Substitutions in a Minibinder Against LptC

The target was the LPS export ABC transporter periplasmic protein LptC from the Chryseobacterium group.

Target sequence: MKYLSSFFLLLLCLNSCKKEEKITQNSTAKDSLNIVKDPLSANVPLTVVPLNIFADKGKTVFSQDKRTMFFFDTQSNTGEININGKTYALDLLNFTDNEYHISGKDVKITATEGDFKEKTGDCLYGKFAGVKVELNHQEVILKDISVQDCPAY

Starting minibinder sequence: MYEEAIRQLKAMYDDGKITYEEYLRRANEVYERFKAAAEAAGNPDAPLQLNYLFYLIQHHAAEIKLREKQQ

Backbone model:
């Protein structure tokens, strides 16, 4: 396999092409995050990362496309949301008039105009066209969120 | 805890023994009695328990509104 050898060829050093790319792109300027050392200007968009949490009694679980985006445990009065890879604690949930206002030290979540059309046992199932997540003066709207709201009993 | 009283009121509504308005009025009375008793006793767990009790009443209210809308 001669030409096969040739492709590995100068790869010997693990791919010359890649080498070239590595030098250009991942230069310090970009990777240093030093440029972003003062991220208070918040140039990075907020991305909510799904959690590996299952619905259960006592949990209010908000999902997008069947992936849990955040939750609140009403028994312990605690919850979680992961934004840009960092987990933020939630410690207050207010539910009234089919609206949720959920917050933690640095995060505020607002779900208004909930459409609750279904229940199973003691669990309520609702939908929100948009859920606002605020962190450090930035916000993102999560579209088409479903909630499963189960009391602890 | 006053949770059981709220559950019993919901059960009375479910059985047709009281109206939604009566449920809500009585449930709010239970909430306020607990709040007053907890404040008087200085119970350190009261904030957590009050928050849950309020949530439960609101959850029942949402369920009842759903059921009455579907009748």

All structures and effects on binding described here were predicted by computer, not measured.

1. Y13E/H59F was computed to be favorable relative to the starting design and became the running best. In the binder's third helix, His59 had hydrogen-bonded to the backbone of target Asp122 and Asp149 while lying against Leu124, Asp149 and Pro151. Phe59 gave up the hydrogen bonds but kept the packing, suggesting that a nonpolar ring suited the leucine and proline. Position 13, in the first helix, had no lasting contact before or after, but its share in the gain could not be separated.

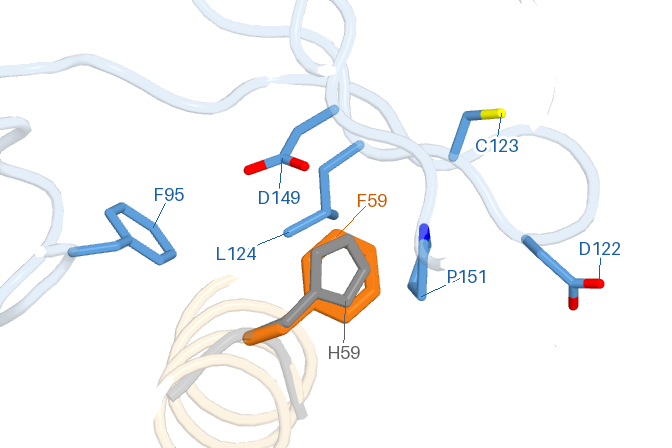
H59F near target Leu124, Asp149 and Pro151, with the old side chain in gray, the new one in orange and target residues in blue. Throughout, dashed lines are the polar contacts of just the one model drawn; the text follows the consensus of the predictions, so the two can differ.

2. L56Y/F59G was computed to be strongly unfavorable, and the running best stood. In the third helix, Leu56 had rested on target Tyr153, and Phe59 on Leu124, Asp149 and Pro151. The variant could not be placed reliably on the target, so its contacts were unknown. Glycine removed the ring and tends to destabilize helices, while tyrosine added bulk; either could have been responsible.

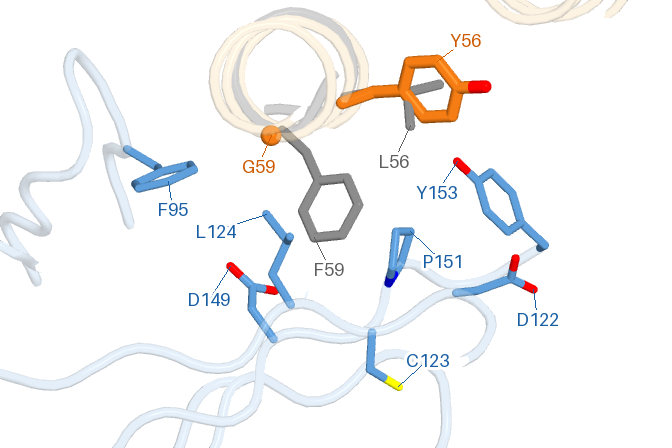
L56Y/F59G laid onto the earlier design's pose, near target Leu124, Asp149, Pro151 and Tyr153.

3. For K65Y, the computed effect was strongly unfavorable, and the variant was discarded. Lys65, late in the third helix, had formed a salt bridge with Asp97 in a target loop. Tyr65 only grazed target Asn98. A neutral ring was probably a poor replacement for a flexible, positive side chain beside a carboxylate.

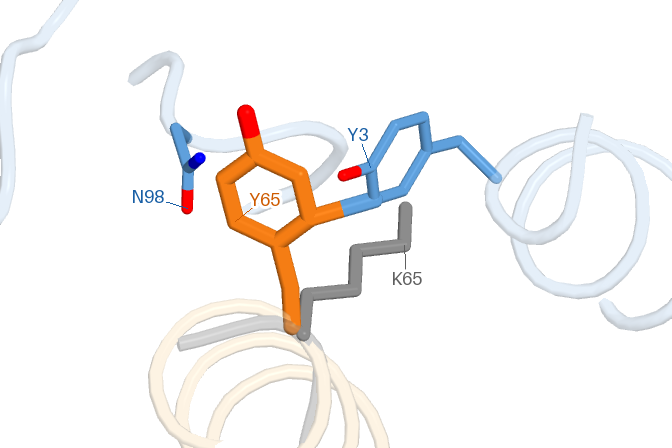
K65Y near target Tyr3 and Asn98, with the old binder laid onto the new pose.

4. G16E/Y20R was computed to be favorable, and both substitutions were carried forward. Loop position 16 stayed clear of the target. In the second helix, Tyr20 had made no regular contact, whereas Arg20 paired with target Asp97, which lost its salt bridge to binder Lys65. Binder Lys10 also replaced Arg7 against target Tyr153, and binder Asn51 gained a hydrogen bond to target Asn77. The new charge pair was a plausible benefit, although neither substitution was tested alone.

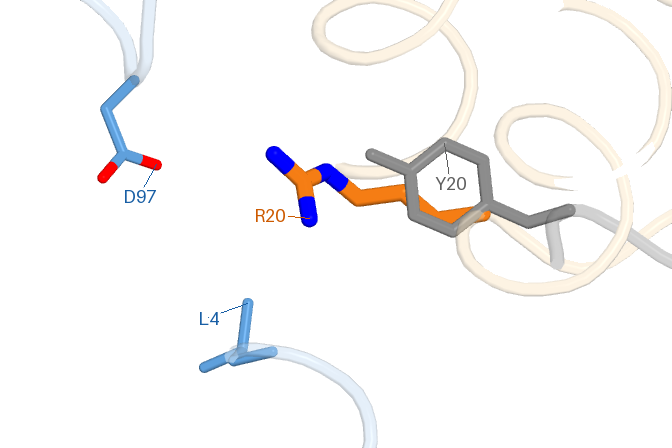
Y20R near target Leu4 and Asp97, with the old binder laid onto the new pose.

5. Y52I proved unfavorable in the computation and was not kept. From the third helix, Tyr52 had covered target Thr74 and Gln75 and hydrogen-bonded to the backbone of Ala152. Isoleucine, shorter and without a hydroxyl, merely brushed Thr74 and Gln75. Binder Asn51 also lost its bond to target Asn77, and binder Leu56 its contact with target Pro151. The site appeared to need tyrosine's reach and polar tip.

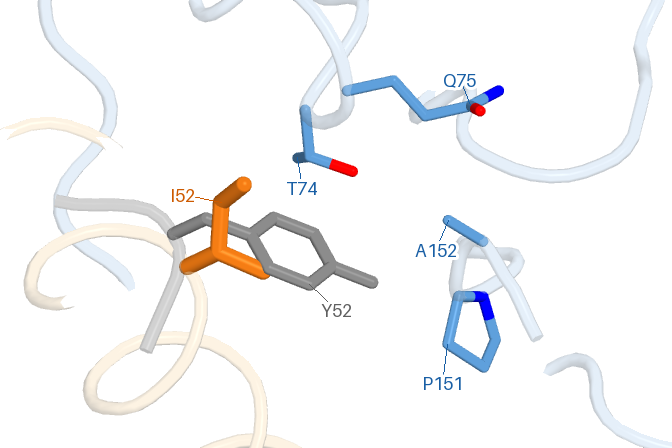
Y52I near target Thr74, Gln75, Pro151 and Ala152.

6. The substitution E63I was computed to be favorable and gave a new running best. Glu63, in the third helix, had packed against target Lys119 and Leu124 and formed a salt bridge with the lysine. Ile63 retained the packing without the charge. It probably suited the leucine and the lysine's hydrocarbon stem, and it removed an acid that had lain near target Asp122 in the starting design. The binder also shifted: its Leu48 reached target Ser76, its Leu66 moved from target Lys117 to Phe116, and its Arg20 left target Asp97. The benefit therefore may not have been purely local.

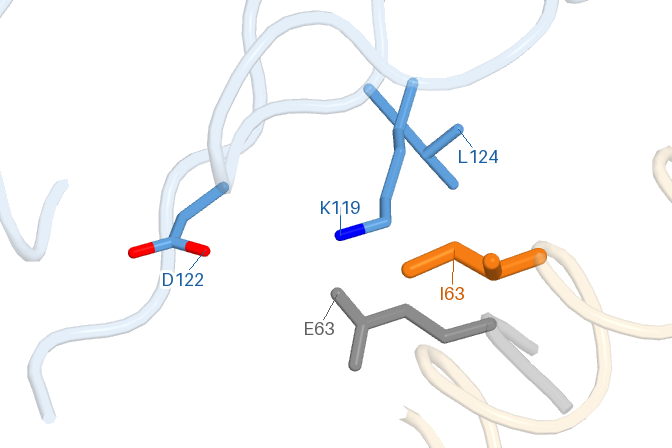
E63I near target Lys119, Asp122 and Leu124.

7. K35Q/L48F was computed to be unfavorable, leaving the running best unchanged. Position 35, in the second helix, engaged the target in neither form. Leu48, in the third helix, had lain against target Ser76 and Asn77. Phe48 added Gln75, but binder Tyr52 lost its contact with that residue. The larger ring may have competed with its neighbor, though a cost from K35Q could not be excluded.

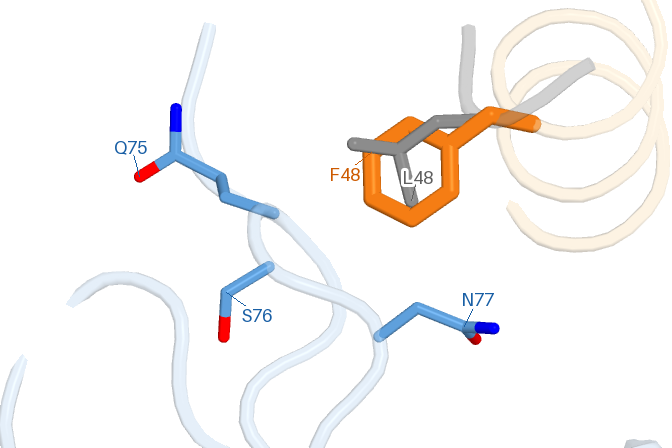
L48F near target Gln75, Ser76 and Asn77.

8. A62V came out about neutral in the computation, so alanine was retained. Ala62, in the third helix, had touched target Phe95, and valine reached Leu124 as well. Binder Phe59 gained contact with target Phe95, while binder Arg67 approached the like charge of target Lys119. The site evidently had room for a slightly larger side chain, but filling it brought no net gain.

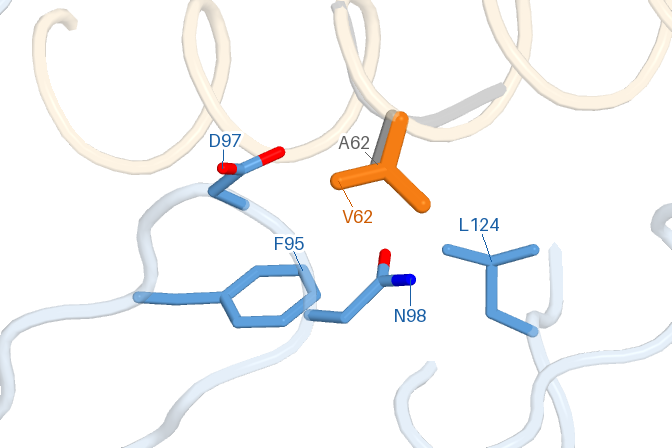
A62V near target Phe95, Asp97 and Leu124.

9. Together, L48A/N51R were computed to be unfavorable, and neither was adopted. Both sites lay in the third helix. Ala48 lost leucine's packing against target Ser76 and Asn77. Arg51 lost asparagine's hydrogen bond to Asn77 and only skimmed that residue and target Leu92, and the binder shifted. One side chain was perhaps too short and the other too long, but their effects could not be told apart.

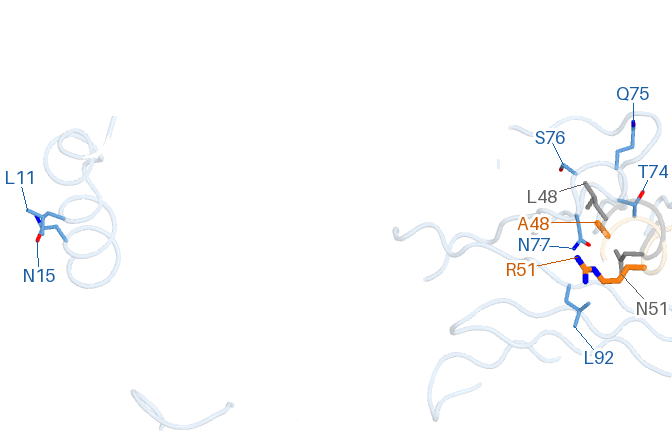
L48A/N51R near target Ser76, Asn77 and Leu92.

10. With Q70R the computed change was favorable, and this variant became the running best. Near the end of the third helix, Gln70 and Arg70 each lay against Glu118 in a target loop, and binder Leu66 now touched that glutamate too. A positive charge beside the acid probably helped, even though binder Arg67 came close to the positive Lys119 of the target.

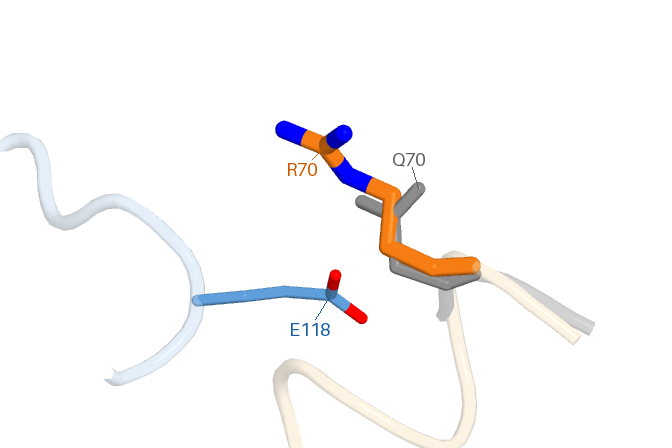
Q70R near target Glu118.

11. Q58M was computed to be favorable and was carried forward. Methionine, like the glutamine it replaced in the third helix, packed against target Thr96, and its nonpolar chain may have matched the threonine's methyl group better. Contacts also appeared with a hydrophobic target helix: binder Asn28, Glu32 and Phe54 met its Leu4, Phe7 and Phe8, respectively. Whether these contributed to the gain was unclear.

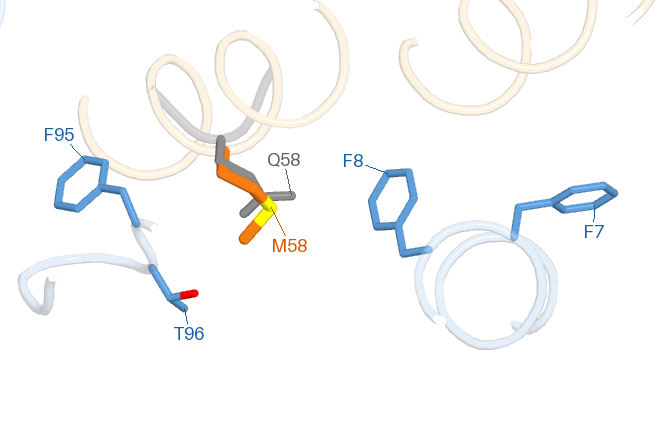
Q58M near target Phe7, Phe8, Phe95 and Thr96.

12. The pair L48M/R67S, both in the third helix, was computed to be unfavorable and was dropped. Met48 lay against target Gln75 and Ser76, giving up leucine's contact with Asn77. Ser67 removed the positive charge near target Lys119 but scarcely reached Glu118. The newly gained contacts with the target helix also vanished. All the replacements for Leu48 had fared worse, which suggested that leucine fitted best, although each had come with a second substitution.

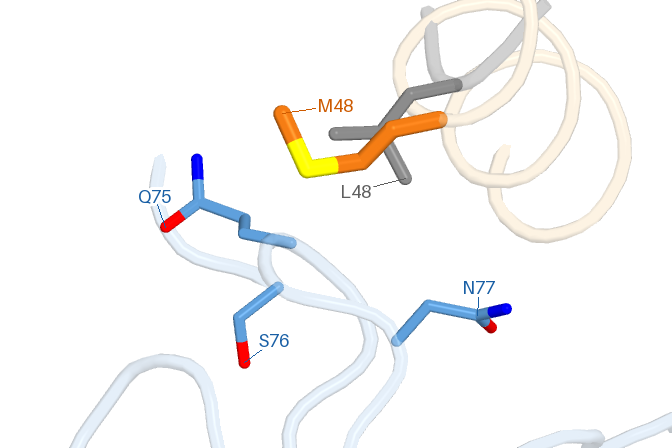
L48M near target Gln75, Ser76 and Asn77.

13. Computation rated E13V/R20T as unfavorable, so the running best was kept. By this stage binder Glu13, in the first helix, had formed a salt bridge with target Lys119, and Arg20, in the second, had regained its bridge to target Asp97. Neither valine nor threonine held any contact, and binder Lys10 lost its bridge to target Asp122. Losing these complementary charges probably explained the decline, though no single pair could be blamed.

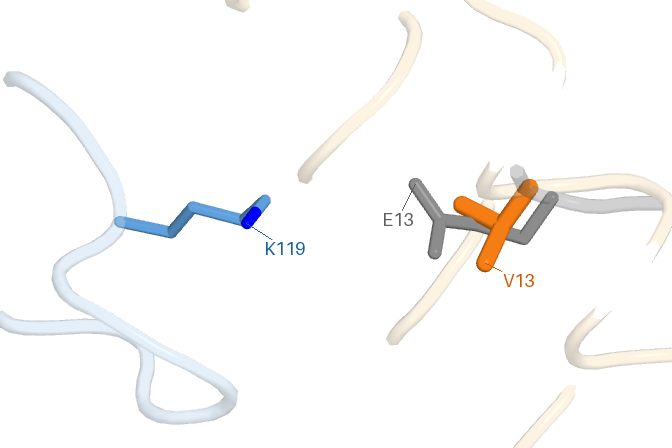
E13V near target Lys119.

14. Y31L was computed to be essentially neutral and was not adopted. Tyr31, in the second helix, had rested on target Leu11, which the shorter leucine did not reach. Binder Asn28, Glu32 and Phe54 also lost contacts with the same target helix. That so much could go at no evident cost suggested that this patch contributed little.

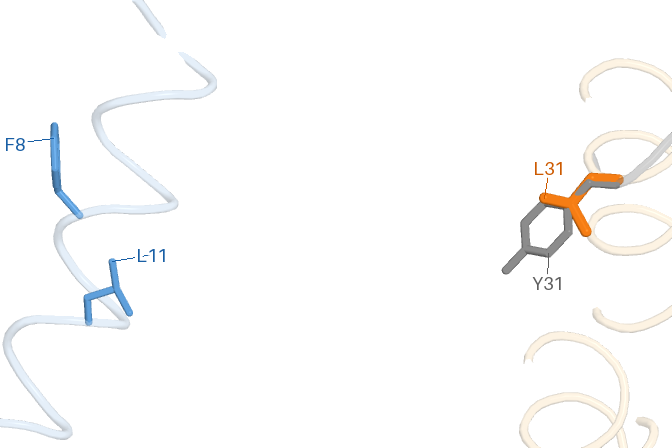
Y31L near target Phe8 and Leu11.

15. E32M made little computed difference, and the running best remained in place. Glu32, in the second helix, had lain against target Phe7. Methionine might have seemed a better partner for an aromatic ring, yet it made no persistent contact. The binder shifted, and its Asn28 and Phe54 lost contacts with the target helix, which again appeared dispensable.

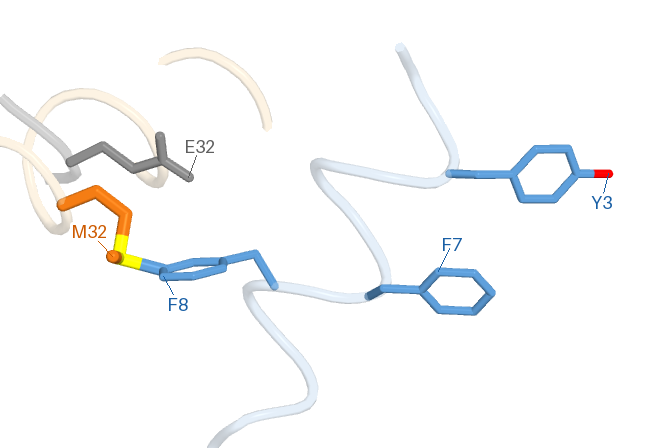
E32M near target Phe7 and Phe8.

16. L56F was computed to be strongly unfavorable and was rejected. In the third helix, Phe56 touched target Pro151 and Tyr153 just as leucine had. Elsewhere, binder Lys10 moved away from target Lys119 and some contacts with the target helix lapsed, but these changes did not explain so large a penalty. The ring may have been too bulky or rigid for the site, an inference consistent with the earlier result for L56Y/F59G.

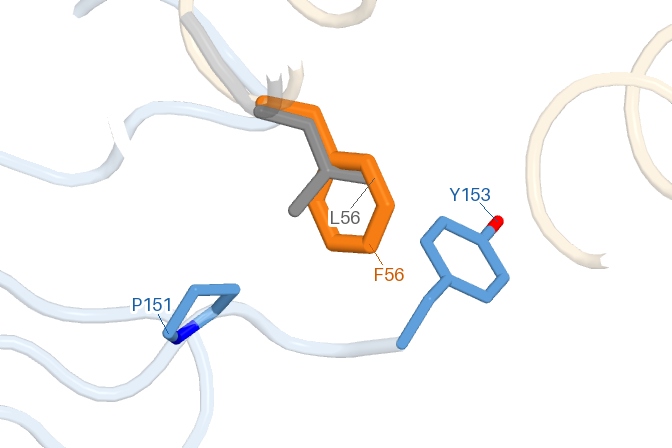
L56F near target Pro151 and Tyr153.

17. For E21I the computed effect was about neutral, and glutamate was retained. Neither residue at this second-helix position held a contact with the target. Binder Asn28, Glu32 and Phe54 again lost contacts with the target's Leu4, Phe7 and Phe8 without an evident penalty.

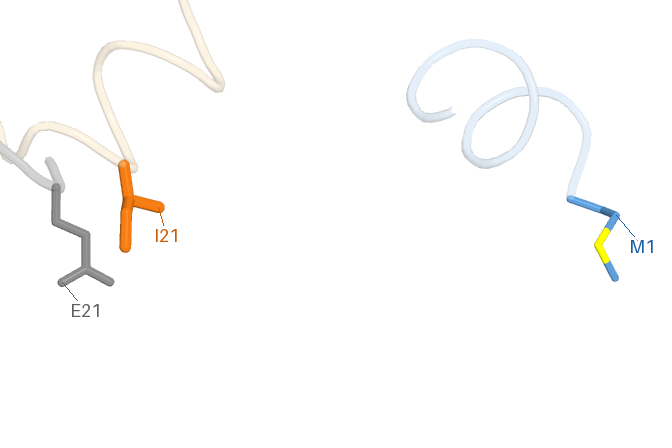
E21I near target Met1.

The best design overall was variant 11, which carried Y13E/G16E/Y20R/Q58M/H59F/E63I/Q70R. It had a confidently modelled interface and was computed to be far more favorable than the starting design.

Final sequence: MYEEAIRQLKAMEDDEKITREEYLRRANEVYERFKAAAEAAGNPDAPLQLNYLFYLIMFHAAIIKLREKRQ

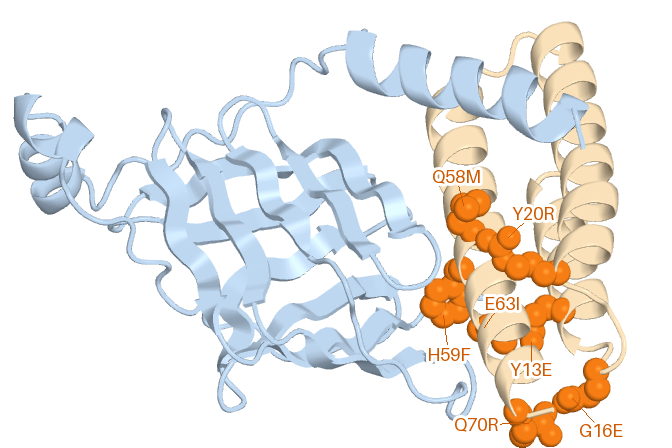
The whole final complex, with the target in pale blue, the binder in pale orange and side chains that differ from the start as orange spheres.

The predictions favored an interface carried by the binder's third helix. At its center, Phe59 lay against target Phe95, Cys123, Leu124, Asp149 and Pro151, flanked by nonpolar Met58 on target Thr96 and Ile63 on target Lys119 and Leu124. Position 56 favored leucine against target Pro151 and Tyr153, position 52 favored a tyrosine that could both pack and hydrogen-bond, and position 62 accepted alanine or valine. Binder Leu48 and Asn51 appeared well matched to target Asn77, on less direct evidence. Binder Tyr55 and His60 hydrogen-bonded to target Asp149 and Tyr153 but were never varied.

Around this core, the predictions favored complementary charges: binder Lys65 and Arg20 facing target Asp97, Arg70 facing target Glu118, and Glu13 facing target Lys119. They disfavored aromatic rings at binder positions 56 and 65, isoleucine at 52, and removal of the charges at 13 and 20 together. Glycine at 59 was suspect but was not tested alone. Contacts with the target helix bearing Leu4, Phe7, Phe8 and Leu11 came and went with little computed effect and appeared to be a poor basis for a design.